# Minibinder variants against a bacterial peptidase A2 domain-containing protein

Target sequence: MGGDKDGRVNLEQRDSLLFVSVVVGYEGGEVEVPSVLVDTGSATTVLSIDALAELSIQPEPGDPIRKLRGVGGVEYVFTRRLEKLSLGGVGVGEFEVEVGALDYGFEMNGILGLDFLVEVGAIIDLRRLVLHFDSD

Starting binder sequence: QNKKSPKDIFFFLEVDDGNVHYMNEDLLKAFKIVMEIRELKKEGKESEKIKELKEELERILSRYDENNPAVQFILQLFRKAQ

Structure prediction before any mutation:
Amino acid sequence: MGGDKDGRVNLEQRDSLLFVSVVVGYEGGEVEVPSVLVDTGSATTVLSIDALAELSIQPEPGDPIRKLRGVGGVEYVFTRRLEKLSLGGVGVGEFEVEVGALDYGFEMNGILGLDFLVEVGAIIDLRRLVLHFDSD
Amino acid sequence: QNKKSPKDIFFFLEVDDGNVHYMNEDLLKAFKIVMEIRELKKEGKESEKIKELKEELERILSRYDENNPAVQFILQLFRKAQ
Repeated sequence: MGGDKDGRVNLEQRDSLLFVSVVVGYEGGEVEVPSVLVDTGSATTVLSIDALAELSIQPEPGDPIRKLRGVGGVEYVFTRRLEKLSLGGVGVGEFEVEVGALDYGFEMNGILGLDFLVEVGAIIDLRRLVLHFDSD
Repeated sequence: QNKKSPKDIFFFLEVDDGNVHYMNEDLLKAFKIVMEIRELKKEGKESEKIKELKEELERILSRYDENNPAVQFILQLFRKAQ
């Protein structure tokens, strides 16, 4: 069944961290990016350049490169405006993300931050390990 | 061990040093060299070619301050493939 009127997304728990899959649309192409960390402690959504390789997302002359600092280390990133970023069939068009290497020694293809989570009205149910959306 | 513990919880704060650092054509060449090295290493061949590419990469990056964010972005990608 295609339509996601329930809007529920199962949170995959690995080592006390919570992961989802997102769908990225860019320049007419689309890719599913698994193993994206749900992180309410991050202001910014960051995606792995390797996870976006099928969409040919790479730095270009004139791109500002910025430094982000976190507990897990420093990340150097460029910004890309995606045509779509979606989670569980709920998406935001024309959404800016940061793109970096994300080399932390375990599989993590992105960090889904508050910029996206707040925009889509995400409700994280840690008891049931689901994420859903406030449509009302 | 080869996995992280819960104390490795991630959050990001933008660090603004007051300067804007841009990707340019020269550094884009370095990025493409890194990507070519990564592809050759995946294929397990062309070790003499990889050496030549590393020498060219070093030549390009030596012209820049090592703390330049665009340089560090390129180096992070290179290290990830090692």

All structures and outcomes here were computed by a model, and none was checked by experiment.

## The N-terminal loop, helix 3 and nearby positions

With Phe10→Pro + Pro69→Asn adopted, the target was predicted to be held more tightly. In the binder's N-terminal loop, Phe10 had lain against the target's Leu37, Tyr104, Phe106 and Met108, whereas proline only grazed target Gly72 and Tyr104. In helix 3, Asn69 kept proline's packing on target Ile65 and Tyr76, and its amide added a hydrogen bond to the Ile65 backbone. That bond may have helped, though the edits were not tested separately. Both were carried forward in the new incumbent, the best design so far.

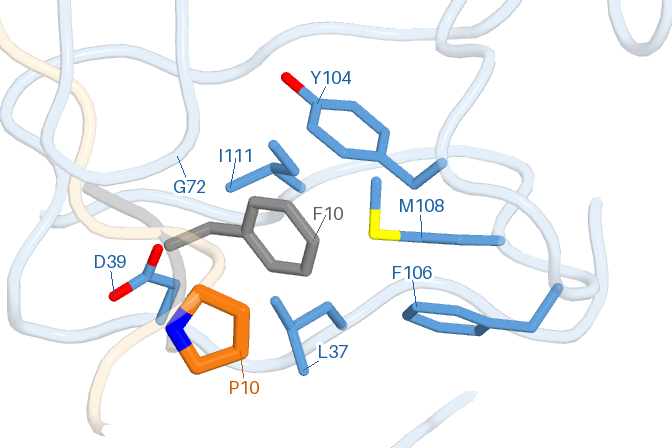
Phe10→Pro near target Leu37, Gly72, Tyr104, Phe106 and Met108, with the old side chain gray, the new one orange and target residues blue. Dashes in these pictures mark polar contacts in a single prediction; the discussion ignores those that don't recur across predictions.

The Ile9→Val + Asn69→Pro variant probably bound worse than the incumbent, according to the model, and was dropped. Neither residue at loop position 9 made steady contact. Restoring proline, which cannot donate a hydrogen bond, removed the link to the backbone of target Ile65, making position 69 the likelier cause.

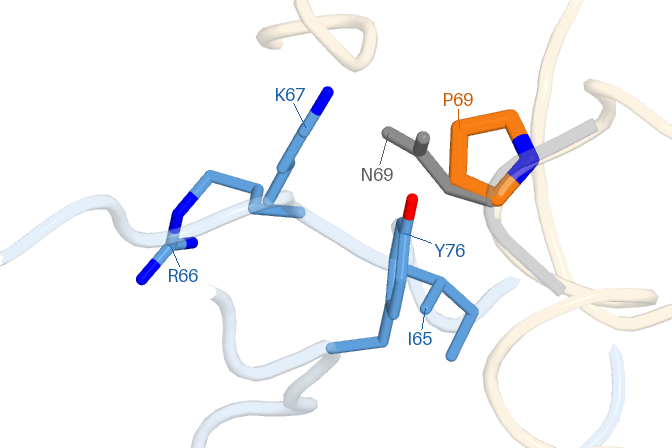
Asn69→Pro beside target Ile65, Arg66, Lys67 and Tyr76.

Of the incumbent and the Pro6→Glu + Glu25→Lys variant, neither was the better predicted binder, so the incumbent stayed. Loop residue Pro6 had no steady contact, and glutamate put a like charge near target Asp15. In helix 1, Lys25 rested on target Pro61 as glutamate had, suggesting that this contact depended little on charge.

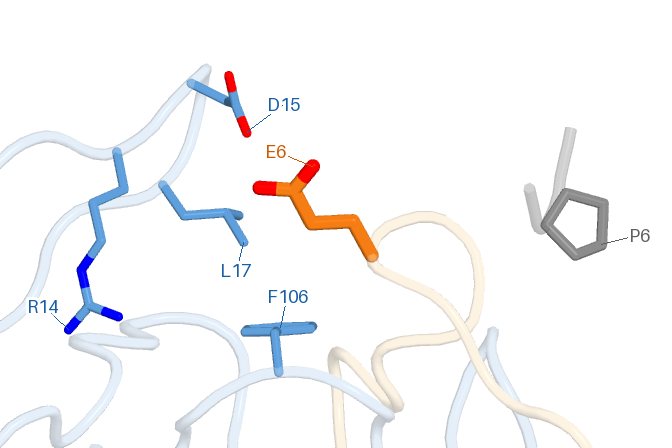
Pro6→Glu near target Arg14, Asp15, Leu17 and Phe106, with the old binder laid onto the new pose.

Set against the incumbent, Asn69→Phe + Lys80→Glu was indistinguishable in computed binding and was not kept. Phe69 lost the hydrogen bond but extended its packing to target Arg66 and Lys67. Further along helix 3, Lys80 had formed a salt bridge with target Asp50 and a hydrogen bond to the backbone of target Ala101. Glutamate lost both and sat near the target's acidic Asp50 and Asp103. Either the phenyl ring compensated, or those polar contacts mattered less than they appeared to.

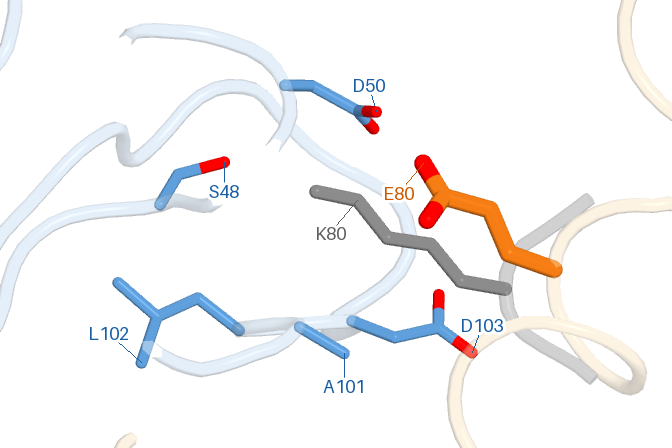
Lys80→Glu near target Asp50, Ala101 and Asp103.

In the presence of Phe12→Tyr + Phe31→Tyr, modelled binding appeared unaffected, and the incumbent remained. Loop residue Phe12 had packed on target Gly41, while tyrosine only brushed target Gly41, Ser42, Arg69 and Gly70. In helix 1, Tyr31 preserved the contacts with target Ile49, Gln58 and Pro59, so this patch seemed to accept either aromatic ring.

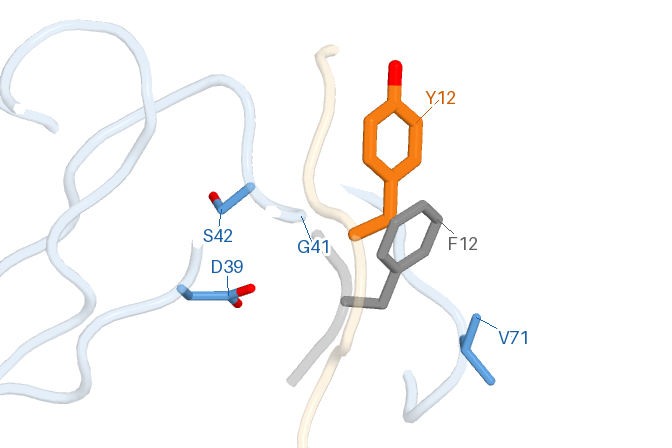
Phe12→Tyr near target Asp39, Gly41, Ser42 and Val71.

From what the model said, Val20→Asp + Asn69→Tyr likely had no effect on binding, and it was set aside. Loop residue 20 lost its hold on target Pro64, a nonpolar ring poorly suited to aspartate. Tyr69, like phenylalanine, traded the hydrogen bond for broader packing across target Ile65, Arg66, Lys67 and Tyr76. Binder Phe12 also gained contacts while binder Ala70 and Phe73 left target Ile65, so gains and losses may have balanced.

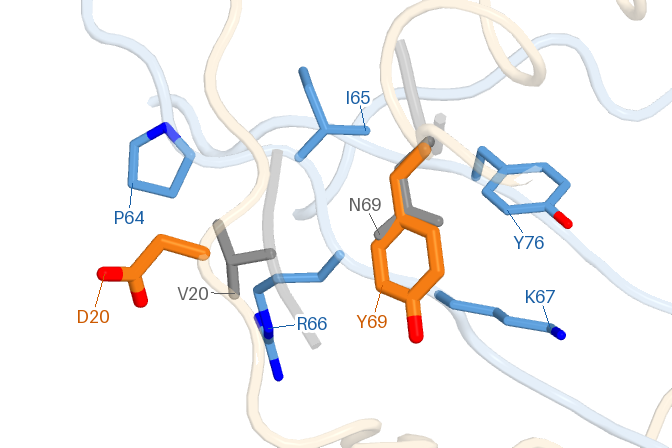
Asn69→Tyr and Val20→Asp beside target Pro64, Ile65, Arg66, Lys67 and Tyr76.

With Glu14→Gly + Asn69→Leu in place, the target was expected to be held equally tightly, leaving the incumbent unchanged. Loop residue 14 lost its backbone hydrogen bond with target Arg69, but binder Val15 took up that pairing, and binder Asp16 gained a salt bridge with target Arg66. Leu69 covered the same residues as the aromatic rings. Wider nonpolar packing at this position could apparently stand in for asparagine's bond, an advantage proline had lacked.

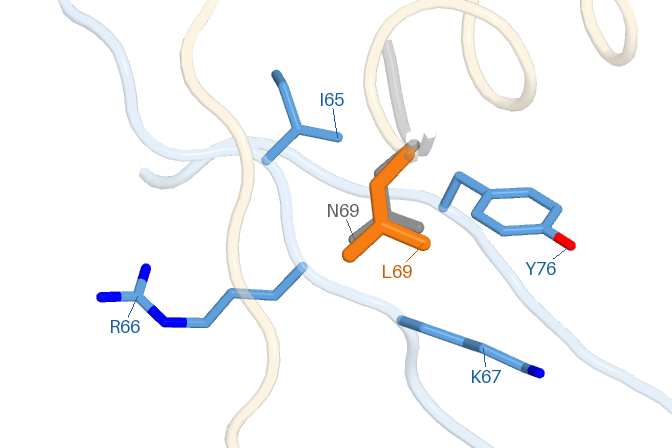
Asn69→Leu against target Ile65, Arg66, Lys67 and Tyr76.

## Strand 1, helix 1 and the adjoining loop

The Tyr22→Asp + Phe31→Ala variant probably bound worse, by the model's estimate, and was discarded. In strand 1, Tyr22 had lain on target Asp63 and Pro64, whereas aspartate touched only target Gly62. Ala31 was too short to reach the target's Ile49, Gln58 and Pro59, and binder Met23 lost contact with target Pro61. Removing either ring could have caused the decline.

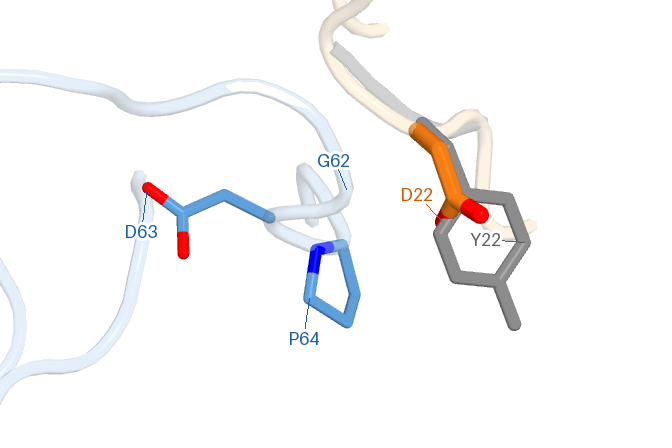
Tyr22→Asp near target Gly62, Asp63 and Pro64.

Between the incumbent and Pro10→Ala + Asn19→Asp, the prediction favored neither, and the incumbent stood. Ala10 packed on target Val71, replacing proline's faint contacts. Loop residue Asn19 had hardly touched target Ile65, while aspartate formed a salt bridge with target Lys67. The charges were complementary, but the new contacts brought no net predicted gain.

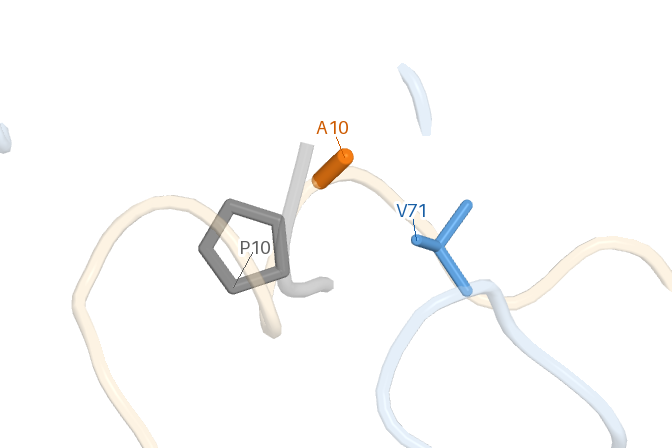
Pro10→Ala beside target Val71, with the old binder laid onto the new pose.

When Glu14→Lys + Leu77→Val was compared with the incumbent, its modelled binding was indistinguishable, and it was not retained. Lys14 leaned on target Leu68 in place of the backbone bond with target Arg69. In helix 3, Leu77 had packed on target Ala101, and the shorter valine only skimmed that residue and target Ile49. Neither original contact seemed essential.

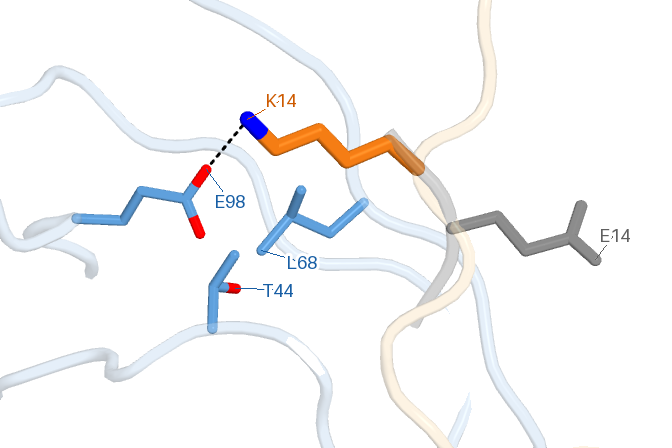
Glu14→Lys near target Thr44, Leu68 and Glu98, with the old binder laid onto the new pose.

With His21→Met + Phe31→Thr present, predicted binding appeared diminished, so the incumbent was kept. In strand 1, Met21 maintained the backbone pairing with target Ile65, which needs no particular side-chain group. Thr31 reached only target Pro59, losing Ile49 and Gln58, and binder Met23 again left target Pro61. The smaller side chain at position 31 was the more plausible cause.

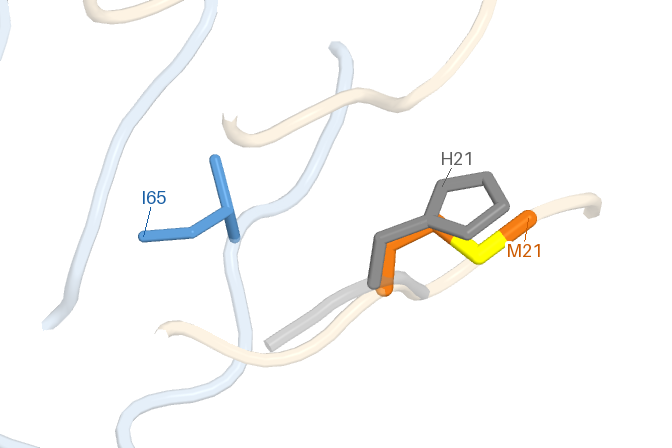
His21→Met beside target Ile65.

The model indicated that Tyr22→Arg + Phe31→Ala likely weakened binding, and the pair was dropped. Arg22 retained the packing on target Asp63 and Pro64 and added a hydrogen bond to the backbone of target Gly62. Ala31 again made no steady contact. Since position 22 was well engaged this time, the result strengthened the inference that position 31 needed a large side chain.

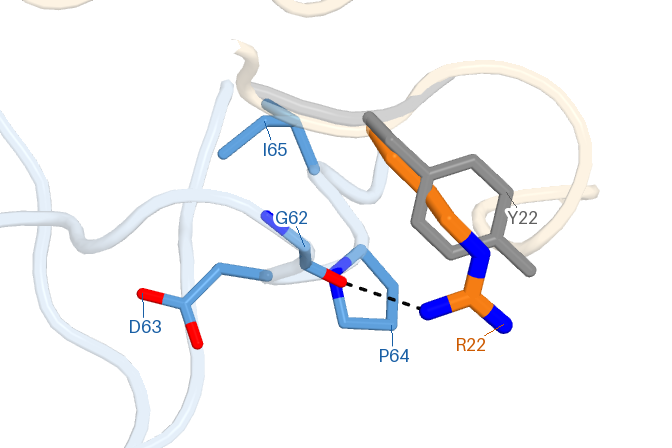
Tyr22→Arg along target Gly62, Asp63, Pro64 and Ile65.

Had Glu14→Ala + Glu25→Arg been adopted, the target would have been held far more weakly, the model predicted. The incumbent stayed. Glu14 had paired with the backbone of target Arg69 and Glu25 had rested on target Pro61, but the variant could not be placed on the target with any confidence. The old contacts did not explain so large a drop, particularly as lysine had been tolerated at each position.

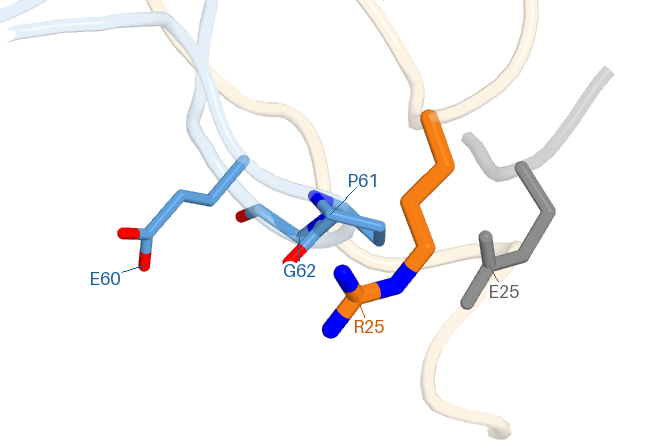
Glu25→Arg near target Glu60, Pro61 and Gly62, with the variant laid onto the earlier design's pose.

The Glu14→His + Val20→Ile variant probably bound about equally well in the model and did not replace the incumbent. His14 kept the backbone hydrogen bond with target Arg69, and Ile20 packed on target Pro64 as valine had. One contact ran through the main chain and the other still had a branched nonpolar side chain, consistent with the unchanged prediction.

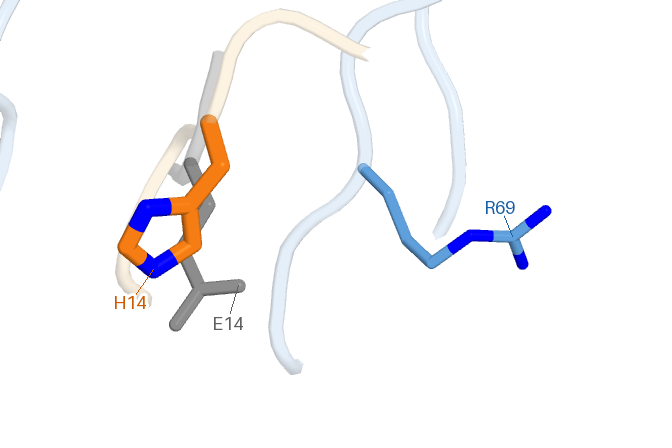
Glu14→His beside target Arg69.

Neither the incumbent nor Asn19→Leu + Glu25→Met emerged as the stronger predicted binder, and the edits were left out. Leu19 lost asparagine's slight touch on target Ile65. Met25 rested on target Pro61 as glutamate and lysine had, probably because all of them offered an aliphatic stretch to the proline ring.

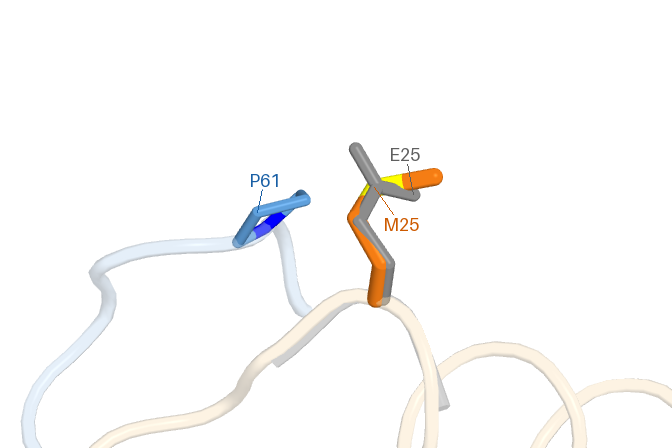
Glu25→Met against target Pro61.

## The loop beside target Asp39, Ser42 and Val71

Against the incumbent, Phe11→Trp + Leu77→Gln showed no distinguishable change in computed binding and was passed over. Loop residue Phe11 had only grazed target Asp39, while the larger indole packed on target Gly41 and Ser42. Gln77 still contacted target Ala101. The backbone pairing with target Arg69 shifted from binder Glu14 to Leu13, suggesting a loop able to settle in several comparable ways.

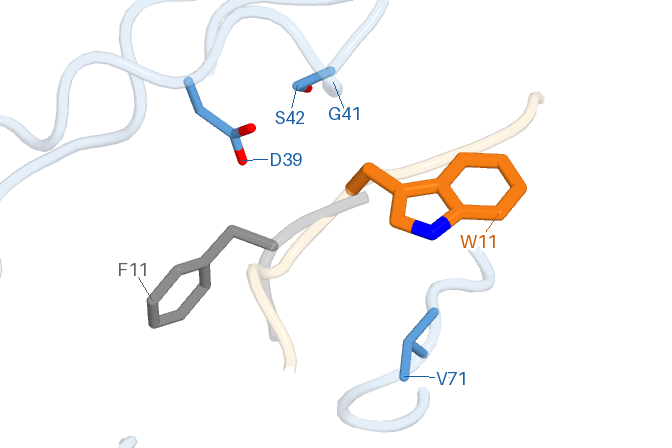
Phe11→Trp near target Asp39, Gly41, Ser42 and Val71, with the old binder laid onto the new pose.

Under Phe11→Ala + Ala70→Ser, predicted binding appeared unaffected, and the incumbent held. Ala11 lightly touched target Asp39, Gly41, Ser42 and Val71, while binder Ile9 and Pro10 gained packing on the target's Leu17, Tyr104 and Ile111. In helix 3, the more polar Ser70 loosened alanine's contact with target Ile65. Bulk at position 11 seemed dispensable, perhaps because its neighbors could make up the contact.

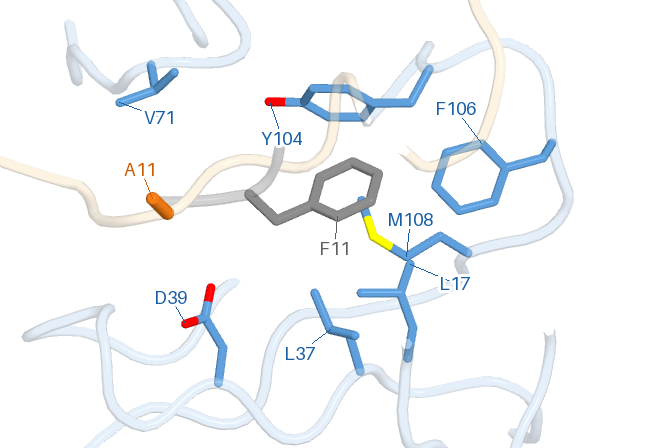
Phe11→Ala near target Leu17, Leu37, Asp39, Val71 and Tyr104.

According to the model, Phe12→Gly + His21→Asn likely enhanced binding, and it became the incumbent. Phe12 had packed on target Gly41, whereas glycine hydrogen-bonded through its backbone to target Asp39 and Ser42. Alongside it, binder Leu13 gained a backbone hydrogen bond to target Ser42, and binder Phe11 paired with the backbone of target Val71. Asn21 kept the existing pairing with target Ile65. Glycine's small size and flexibility plausibly let the loop approach these polar groups, although its effect was not isolated.

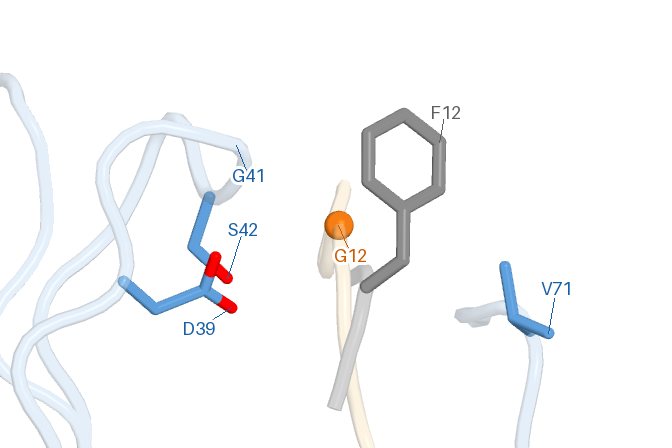
Phe12→Gly beside target Asp39, Gly41, Ser42 and Val71.

With Lys7→Arg + Phe11→Leu added to this incumbent, the target was predicted to be held equally tightly, and neither edit was kept. Loop residue Lys7 had no steady contact, and arginine only brushed target Val71 and Gly72. Leu11 exchanged packing on target Leu17 and Val71 for contact with target Asp39. It preserved the backbone bond with Val71, which may have mattered more than the ring.

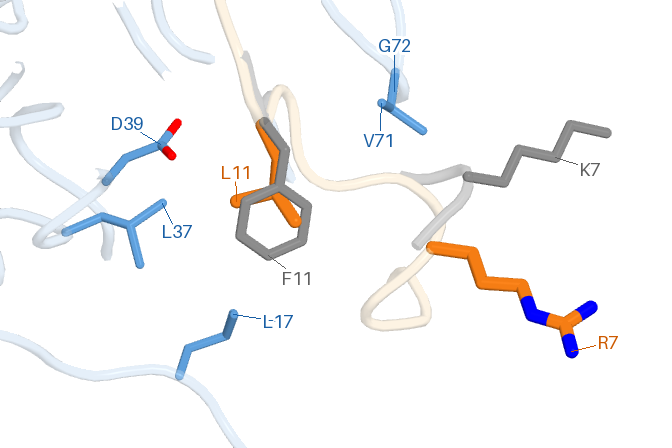
Phe11→Leu and Lys7→Arg near target Leu17, Asp39, Val71 and Gly72.

## The whole interface

The best design overall carried Phe10→Pro + Phe12→Gly + His21→Asn + Pro69→Asn. It was predicted to bind better than the starting design, with a confidently modelled interface.

Final binder sequence: QNKKSPKDIPFGLEVDDGNVNYMNEDLLKAFKIVMEIRELKKEGKESEKIKELKEELERILSRYDENNNAVQFILQLFRKAQ

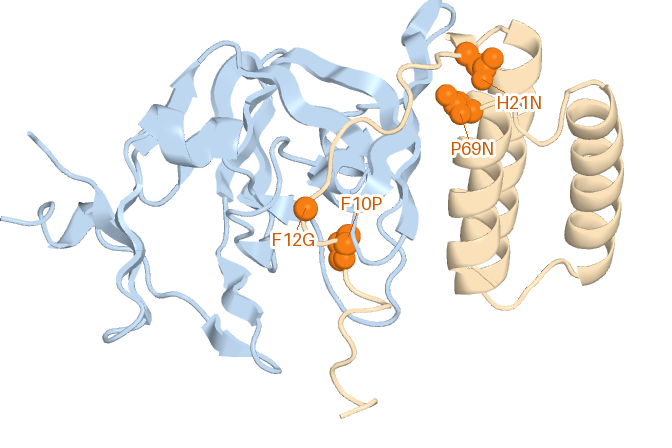
The whole final complex, with the target pale blue, the binder pale orange and side chains that differ from the start as orange spheres.

The predictions favored a binder that followed the target's exposed backbone. Binder Ile9, Phe11, Leu13, Glu14, Asp16, Asn21 and Met23 paired with it through their main chains, and positions 11, 14 and 21 accepted varied side chains. Glycine was favored at position 12, next to target Asp39 and Ser42, where an aromatic ring may have obstructed hydrogen bonding.

Among the side chains, the predictions favored phenylalanine or tyrosine at binder position 31, covering target Ile49, Gln58 and Pro59. At binder position 69 they favored asparagine bonded to the backbone of target Ile65, with leucine, phenylalanine and tyrosine as comparable alternatives. Binder Leu13, Met23, Leu28 and Phe73 supplied further nonpolar packing, and binder Asp16 and Arg38 formed salt bridges, but none of these was varied.

The predictions argued against small residues at position 31, proline at position 69 and the combination Glu14→Ala + Glu25→Arg. Every variant changed a pair of residues, so the preferences at single positions remained inferences.